# Nanobody design against a DUF2249 domain-containing protein

Target, a DUF2249 domain-containing protein from Ignavibacteriota (possibly one domain of it): MTFTAPEWVKENKTAFEYDAQLDLMKGIHPLNFVLSKMEELQSDEIFVLKTGFVPQPLIDKMNELGYQTFTEVVSTSLFHTYIKK

Starting nanobody (VHH), numbered sequentially along the chain: EVQLVESGGGLVQPGGSLRLSCAASGRTDRTTFMGWYRQAPGKGRELVAGIIVGQNATGYADSVKGRFTISRDNAKNTLYLQMNSLRPEDTAVYYCAFDVPIGGGLFAPSKIYWGQGTLVTVSS

Here is the predicted structure of the unmutated complex.
Amino acid sequence: MTFTAPEWVKENKTAFEYDAQLDLMKGIHPLNFVLSKMEELQSDEIFVLKTGFVPQPLIDKMNELGYQTFTEVVSTSLFHTYIKK
Amino acid sequence: EVQLVESGGGLVQPGGSLRLSCAASGRTDRTTFMGWYRQAPGKGRELVAGIIVGQNATGYADSVKGRFTISRDNAKNTLYLQMNSLRPEDTAVYYCAFDVPIGGGLFAPSKIYWGQGTLVTVSS
Repeated sequence: MTFTAPEWVKENKTAFEYDAQLDLMKGIHPLNFVLSKMEELQSDEIFVLKTGFVPQPLIDKMNELGYQTFTEVVSTSLFHTYIKK
Repeated sequence: EVQLVESGGGLVQPGGSLRLSCAASGRTDRTTFMGWYRQAPGKGRELVAGIIVGQNATGYADSVKGRFTISRDNAKNTLYLQMNSLRPEDTAVYYCAFDVPIGGGLFAPSKIYWGQGTLVTVSS
């Protein structure tokens, strides 16, 4: 699958990748982990969140906090959300 | 509940065009992803084109990029797939799918709703 991504997705390196699906299956809600990692992130780095669905409420929260986001579908039930300061 | 009904499939010669429609009804206002999938005989179902609703972003499988265009009409609650320059390898049953959250919270689980499929046959 190829989505037209913003330039910042391709121009910045990924510093963290997190597959949240296992934690979600266990009933663990990873918001605090994502927020903590975003605080550690440098302005030229990307955090990649991997989920089995589009995490729109999380995306909305990240945008509210001033972070940039981009989500793409990789395959059936596999989504990557890129997050940058 | 969400119900999806595909239409527009048929028999077409190589190089031809078809436009698929997916009429959606029910509670679709929270849909986060819409996609067209296809399943050829003896193969798994594969994602062909998709829309990430909240960012209005579209994506395509490499095999159809430049030939297929996904679009939607929110007023009609309908998803489309314009298929141009069709090839025999595009022969498949095409399914539309809507991915809809089924609960609350930031990481609410979702359910994928599927249509019944519409057959596209590309042959001389």

All structures and binding effects here come from computation, not measurement.

## CDR1 and CDR2 near the target's V54 and F3

The first trial evaluates T32->G, and the result is predicted to bind more loosely than the baseline, which at this point is the starting design. In CDR1, T32 rests against V54 in a target loop, whereas glycine only grazes it. The threonine side chain probably supplies a small but useful nonpolar contact.

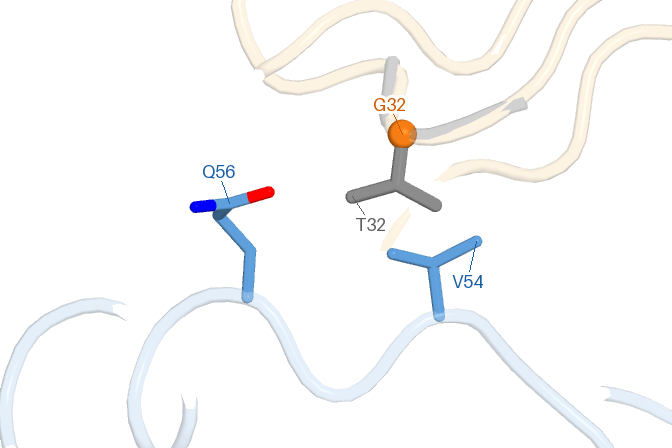
T32->G beside target V54 and Q56, with the old side chain gray, the new one orange and the target's residues blue. Each close-up shows one of several predicted models, with close polar atoms joined by dashes; only those that persist from model to model count as bonds in the text.

What T32->E/S110->G does to predicted binding is weaken it greatly. E32 still meets the target's V54 and also reaches its Q56, while CDR3 position 110 only brushes target F53 as either serine or glycine. A charge beside valine may be costly, and glycine may loosen CDR3, but the trial cannot separate the two.

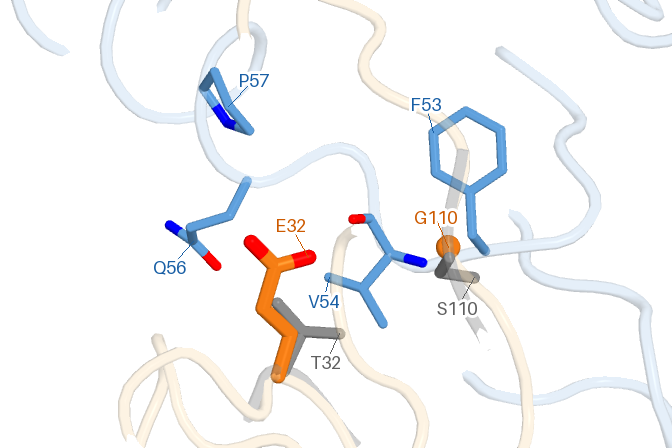
T32->E/S110->G, shown with target F53, V54, Q56 and P57.

For T58->W, the predicted interface is likely worse than the baseline's. This CDR2 position skims the target's T2, F3 and T4 both before and after, so the large ring finds no new packing. The contacts do not explain the loss.

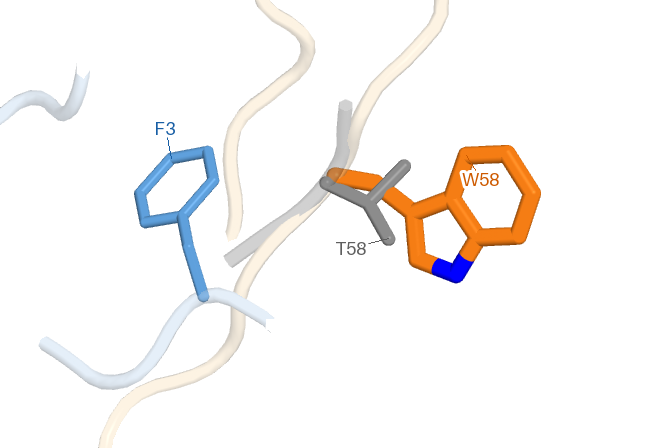
T58->W next to target F3.

Next comes T32->Y/G59->V, and this binder is expected to be far looser than the baseline. Beforehand, T32 lies against target V54, and G59 in CDR2 lightly touches the target's first three residues. The variant cannot be placed on the target with confidence, so its contacts are unknown. Either larger side chain could be crowding the interface.

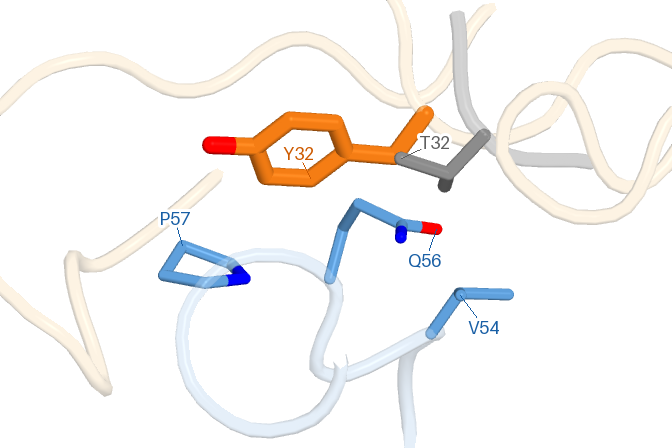
T32->Y, with target V54, Q56 and P57.

## CDR3 and the helical patch

The modelled effect of P101->Q/L106->Y is to strengthen binding. Both edits lie in CDR3. P101 has no consistent contact with the target, whereas Q101 leans on its P57. L106 covers the target's helical residues L31 and P57; Y106 keeps both, extends to L58 and K61, and makes a backbone-to-backbone hydrogen bond with L58.

A broad aromatic ring plausibly suits this surface of leucine, proline and the aliphatic stem of lysine. Both positions gain contacts, however, so neither can take the credit alone. The pair is carried forward as the new baseline.

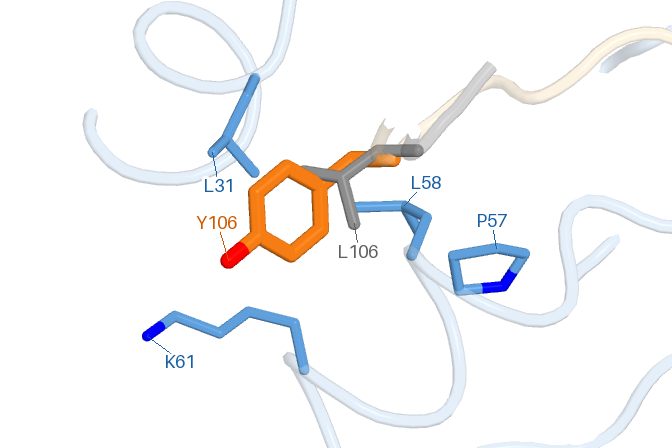
L106->Y among target L31, P57, L58 and K61.

With G54->S, the predicted interface is about equal to the baseline's. In CDR2, G54 hardly reaches target Q56, while serine forms a hydrogen bond with it. Nearby, the binder's I52 loses its contact with target V54. The changes may offset each other, or the new bond may be worth little more than the bonds to water it replaces. The edit is not kept.

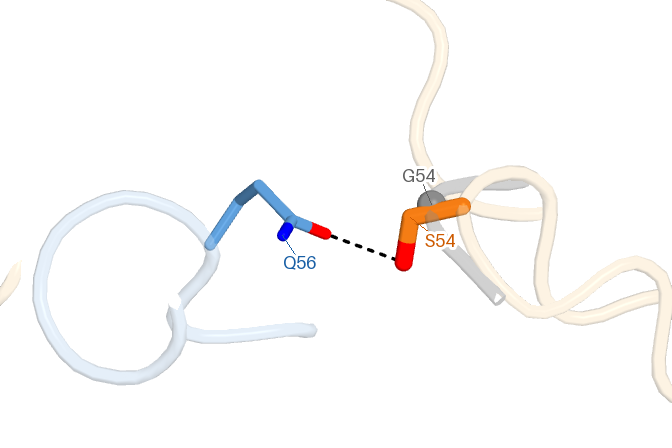
G54->S beside target Q56.

The trial of F33->Y/F107->Y gives a binder predicted to be looser than the baseline. In CDR1, either ring at position 33 sits on the target's strand residues V73 and F79. The change in CDR3 is larger: F107 nestles among target L24, P30, L31, L49 and L58, but Y107 settles against H29 instead.

The binder's Y106 also loses its packing and hydrogen bond with target L58, and its I52 leaves target V54, although its S110 gains target F53. A hydroxyl may be unwelcome in the nonpolar pocket, but this pair does not isolate that effect.

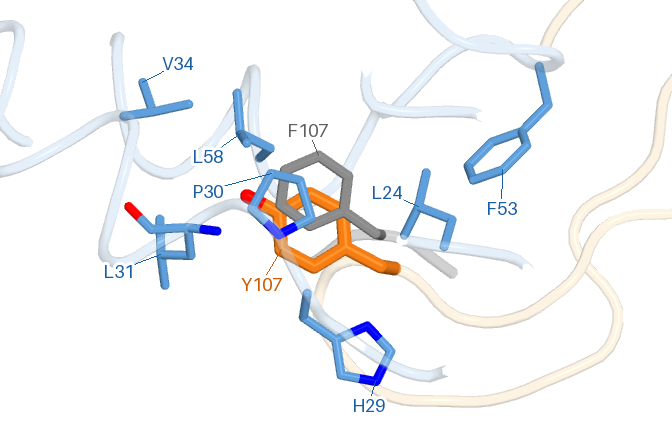
F107->Y, with target L24, H29, P30, L31, V34, F53 and L58.

What T32->D/G105->P does in the prediction is weaken binding sharply. Like the earlier glutamate, D32 contacts target Q56 as well as V54. In CDR3, position 105 only grazes target P57 as either glycine or proline. The binder's Y106 again loses both interactions with target L58, and its I52 loses target V54.

New contacts, from binder Y37 to the backbone of target T76 and from binder S110 to target F53, do not compensate. Proline may distort the backbone next to Y106, or the acid may sit poorly by valine, or both.

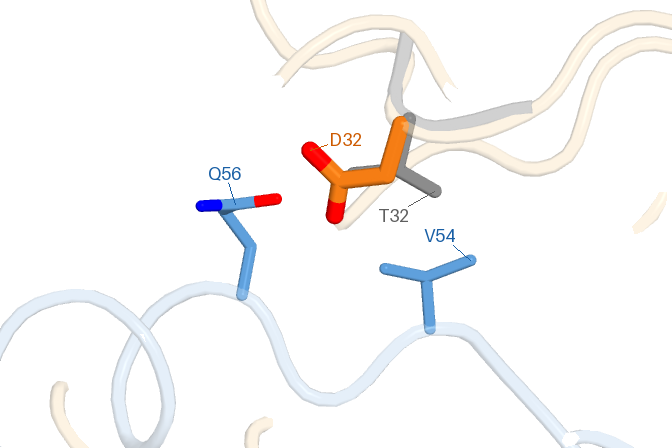
T32->D near target V54 and Q56.

## CDR2 between the target's strands and Q56

For A57->S, the computed interface is likely better than the baseline's. Alanine at this CDR2 position brushes target F3 and F70, and serine brushes F3 and T71. Such faint contacts do not account for the gain, though the hydroxyl might help by steadying the loop. The edit joins the baseline.

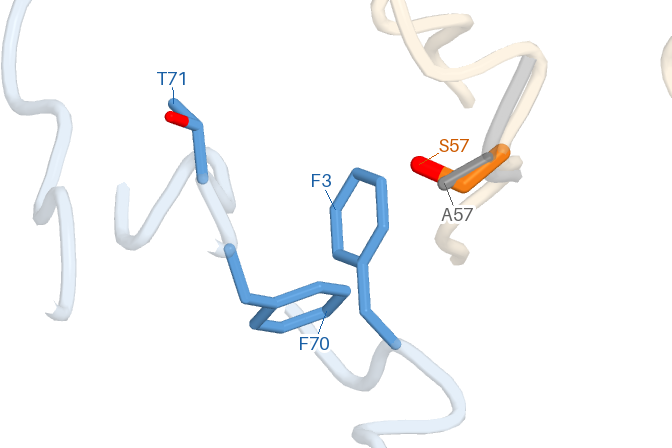
A57->S beside target F3, F70 and T71.

G54->S is evaluated again, now with S57 present, and the result is predicted to bind about as tightly as the baseline. Serine once more turns a glancing contact with target Q56 into a hydrogen bond, this time with no loss elsewhere. That suggests the bond itself adds little, and G54 stays in place.

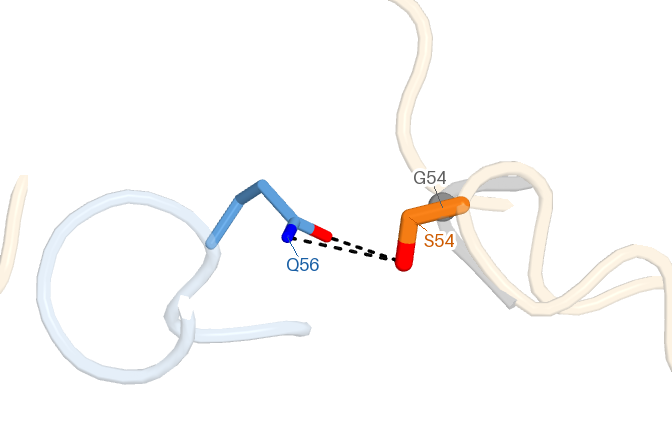
G54->S with target Q56, on the design carrying S57.

The expected effect of I52->L/Q55->N is to weaken binding greatly. In CDR2, I52 lies against target F3, T71 and F79; leucine keeps F3 but trades the other two for E72 and V73. The binder's Q55 packs against target F70 and T71 and forms a hydrogen bond with the T71 backbone, whereas N55 scarcely reaches either residue.

Asparagine is one methylene shorter than glutamine, and leucine branches farther out than isoleucine. Reach and shape therefore seem to matter along this strand, though the share of each edit is unknown.

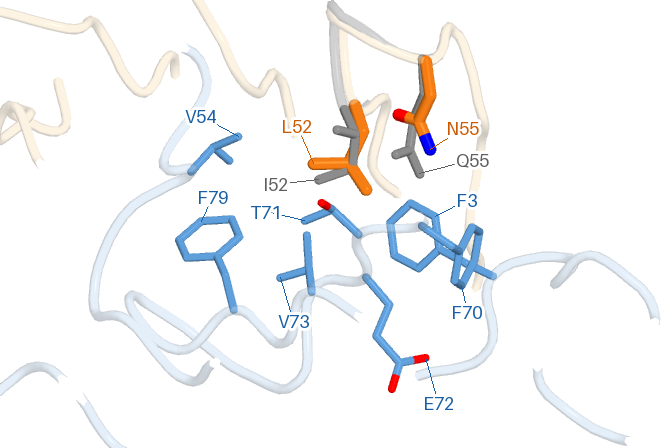
I52->L/Q55->N, with target F3, V54, F70, T71, E72, V73 and F79.

With G54->N/G104->S, the predicted interface is likely better than the baseline's. N54 lies against target Q56, which glycine only skims, and the binder's I52 picks up target E72. Position 104 in CDR3 has no lasting target contact before or after.

Asparagine may cover more of Q56 than serine can, which would fit serine's neutral outcomes. S104 could also help by restricting CDR3's flexibility, so the gain belongs to the pair. Both edits enter the baseline.

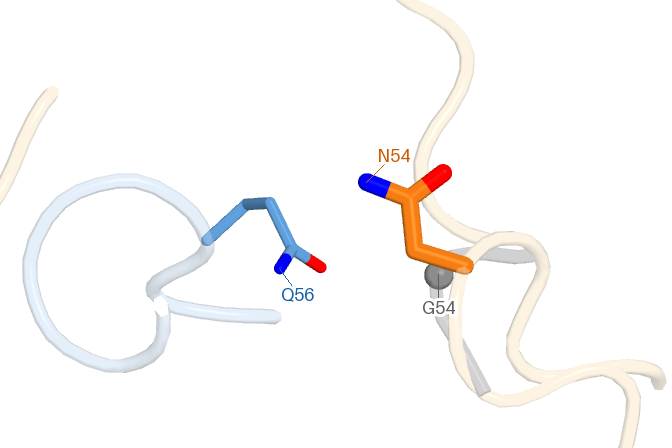
G54->N beside target Q56.

## CDR3 and the surface around the target's V73

F107->Y is now evaluated alone, and the binder is predicted to be looser than the baseline. Tyrosine keeps target L24 and P30 but gives up the L31, L49 and L58 contacts that phenylalanine makes. The neighboring Y106 stops packing against target L58, while binder S110 gains target F53.

The added hydroxyl is enough to produce a predicted loss. In both trials with Y107, the ring loses the same three leucines, which suggests a pocket with little room or no polar partner for that group.

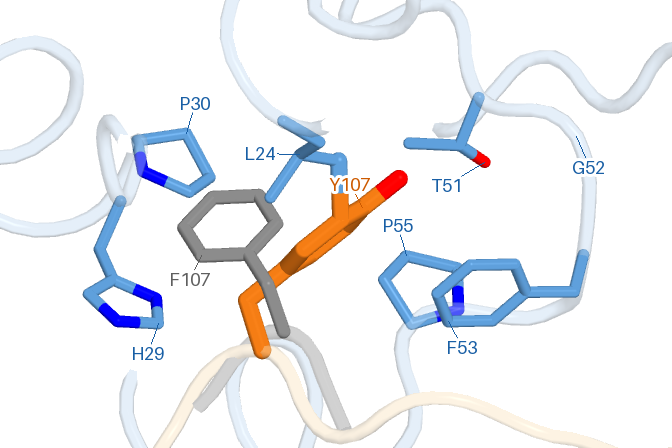
F107->Y, with target L24, H29, P30, T51, G52, F53 and P55.

What I102->Q does to modelled binding is leave it about as it is. Neither side chain at this CDR3 position makes a steady contact with the target, which probably explains why a nonpolar-to-polar swap matters so little. The baseline keeps I102.

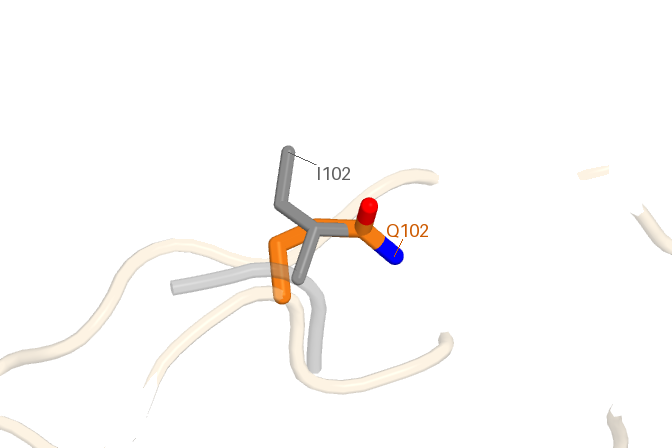
I102->Q, with no target residue close enough to be drawn.

For G50->Y/G59->Y, the predicted interface is likely far worse than the baseline's. Both CDR2 glycines lie in light contact with the target's N-terminus. Y50 packs against target V73 and forms a hydrogen bond with its backbone, but Y59 finds no stable contact.

Meanwhile, the binder's framework residue L47 loses target M1, and its I52 loses target F3 and T71. The glycines probably leave room for the target's N-terminal segment, which added bulk displaces. That would also fit the earlier variant carrying V59, though neither glycine is tested alone.

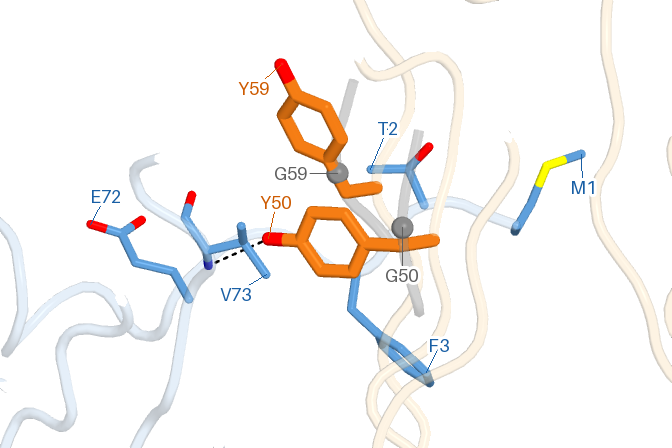
G50->Y/G59->Y, with target M1, T2, F3, E72 and V73.

The trial of F33->L/N56->G yields a binder expected to be looser than the baseline. L33 still meets target V73 and F79, as F33 does, but the binder's I52 loses F79. Position 56 in CDR2 has no regular target contact either way. Leucine may fill this hydrophobic patch less fully than a ring, or glycine may make CDR2 more mobile; the trial does not distinguish them.

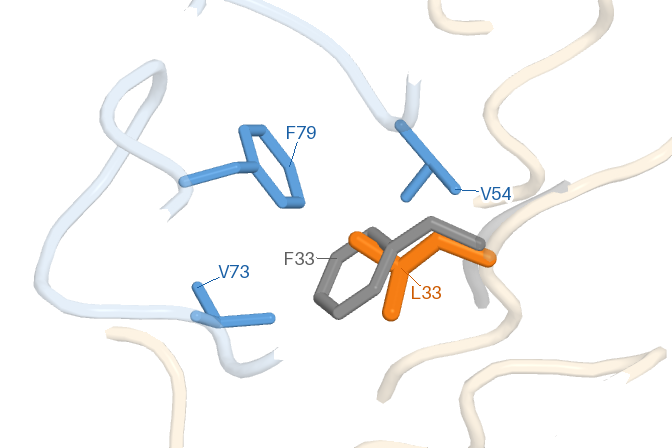
F33->L beside target V54, V73 and F79.

## The whole complex

The best design carries G54->N/A57->S/P101->Q/G104->S/L106->Y. It is predicted to bind far better than the starting design, and its interface is modelled with confidence.

Final sequence: EVQLVESGGGLVQPGGSLRLSCAASGRTDRTTFMGWYRQAPGKGRELVAGIIVNQNSTGYADSVKGRFTISRDNAKNTLYLQMNSLRPEDTAVYYCAFDVQIGSGYFAPSKIYWGQGTLVTVSS

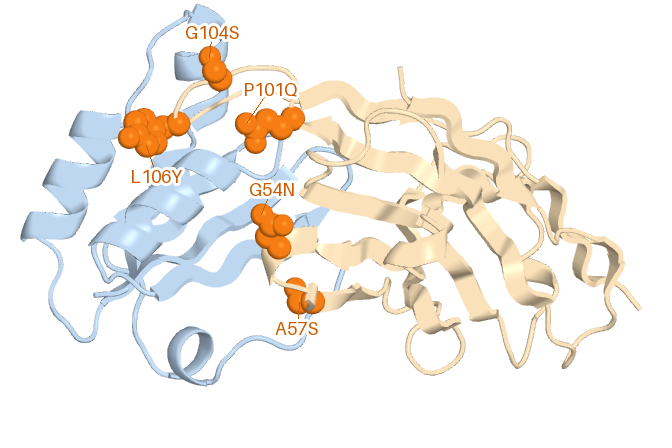
The final complex, with the target pale blue, the binder pale orange and the side chains that differ from the start as orange spheres.

## What the target wants from a binder

On the helical patch, the predictions favor two aromatic CDR3 residues. Position 107 suits phenylalanine, without a hydroxyl, in the pocket formed by target L24, P30, L31, L49 and L58. Position 106 suits a tyrosine spanning target L31, P57, L58 and K61, with its backbone bonded to L58 and with Q101 alongside on target P57.

Along the strands, they favor keeping F33 on target V73 and F79, the β-branched I52 on target F3, T71, E72 and F79, and a glutamine at 55 long enough to reach the target's T71 backbone. Small, uncharged T32 is preferred against target V54, since every variant that replaces it is predicted to bind less well. S57 is favored, as is N54 on target Q56 together with S104.

At the target's N-terminus, the best model keeps binder L47 on M1 and V73, and hydrogen bonds from the binder's Y60 backbone and D62 to T2. The predictions argue against bulk at binder positions 50, 58 and 59, against acids at 32 and against proline at 105, although only the edit at 58 is tested alone. They also argue against judging an edit by its new contacts, since an added hydrogen bond can bring no predicted gain or come at the expense of existing packing.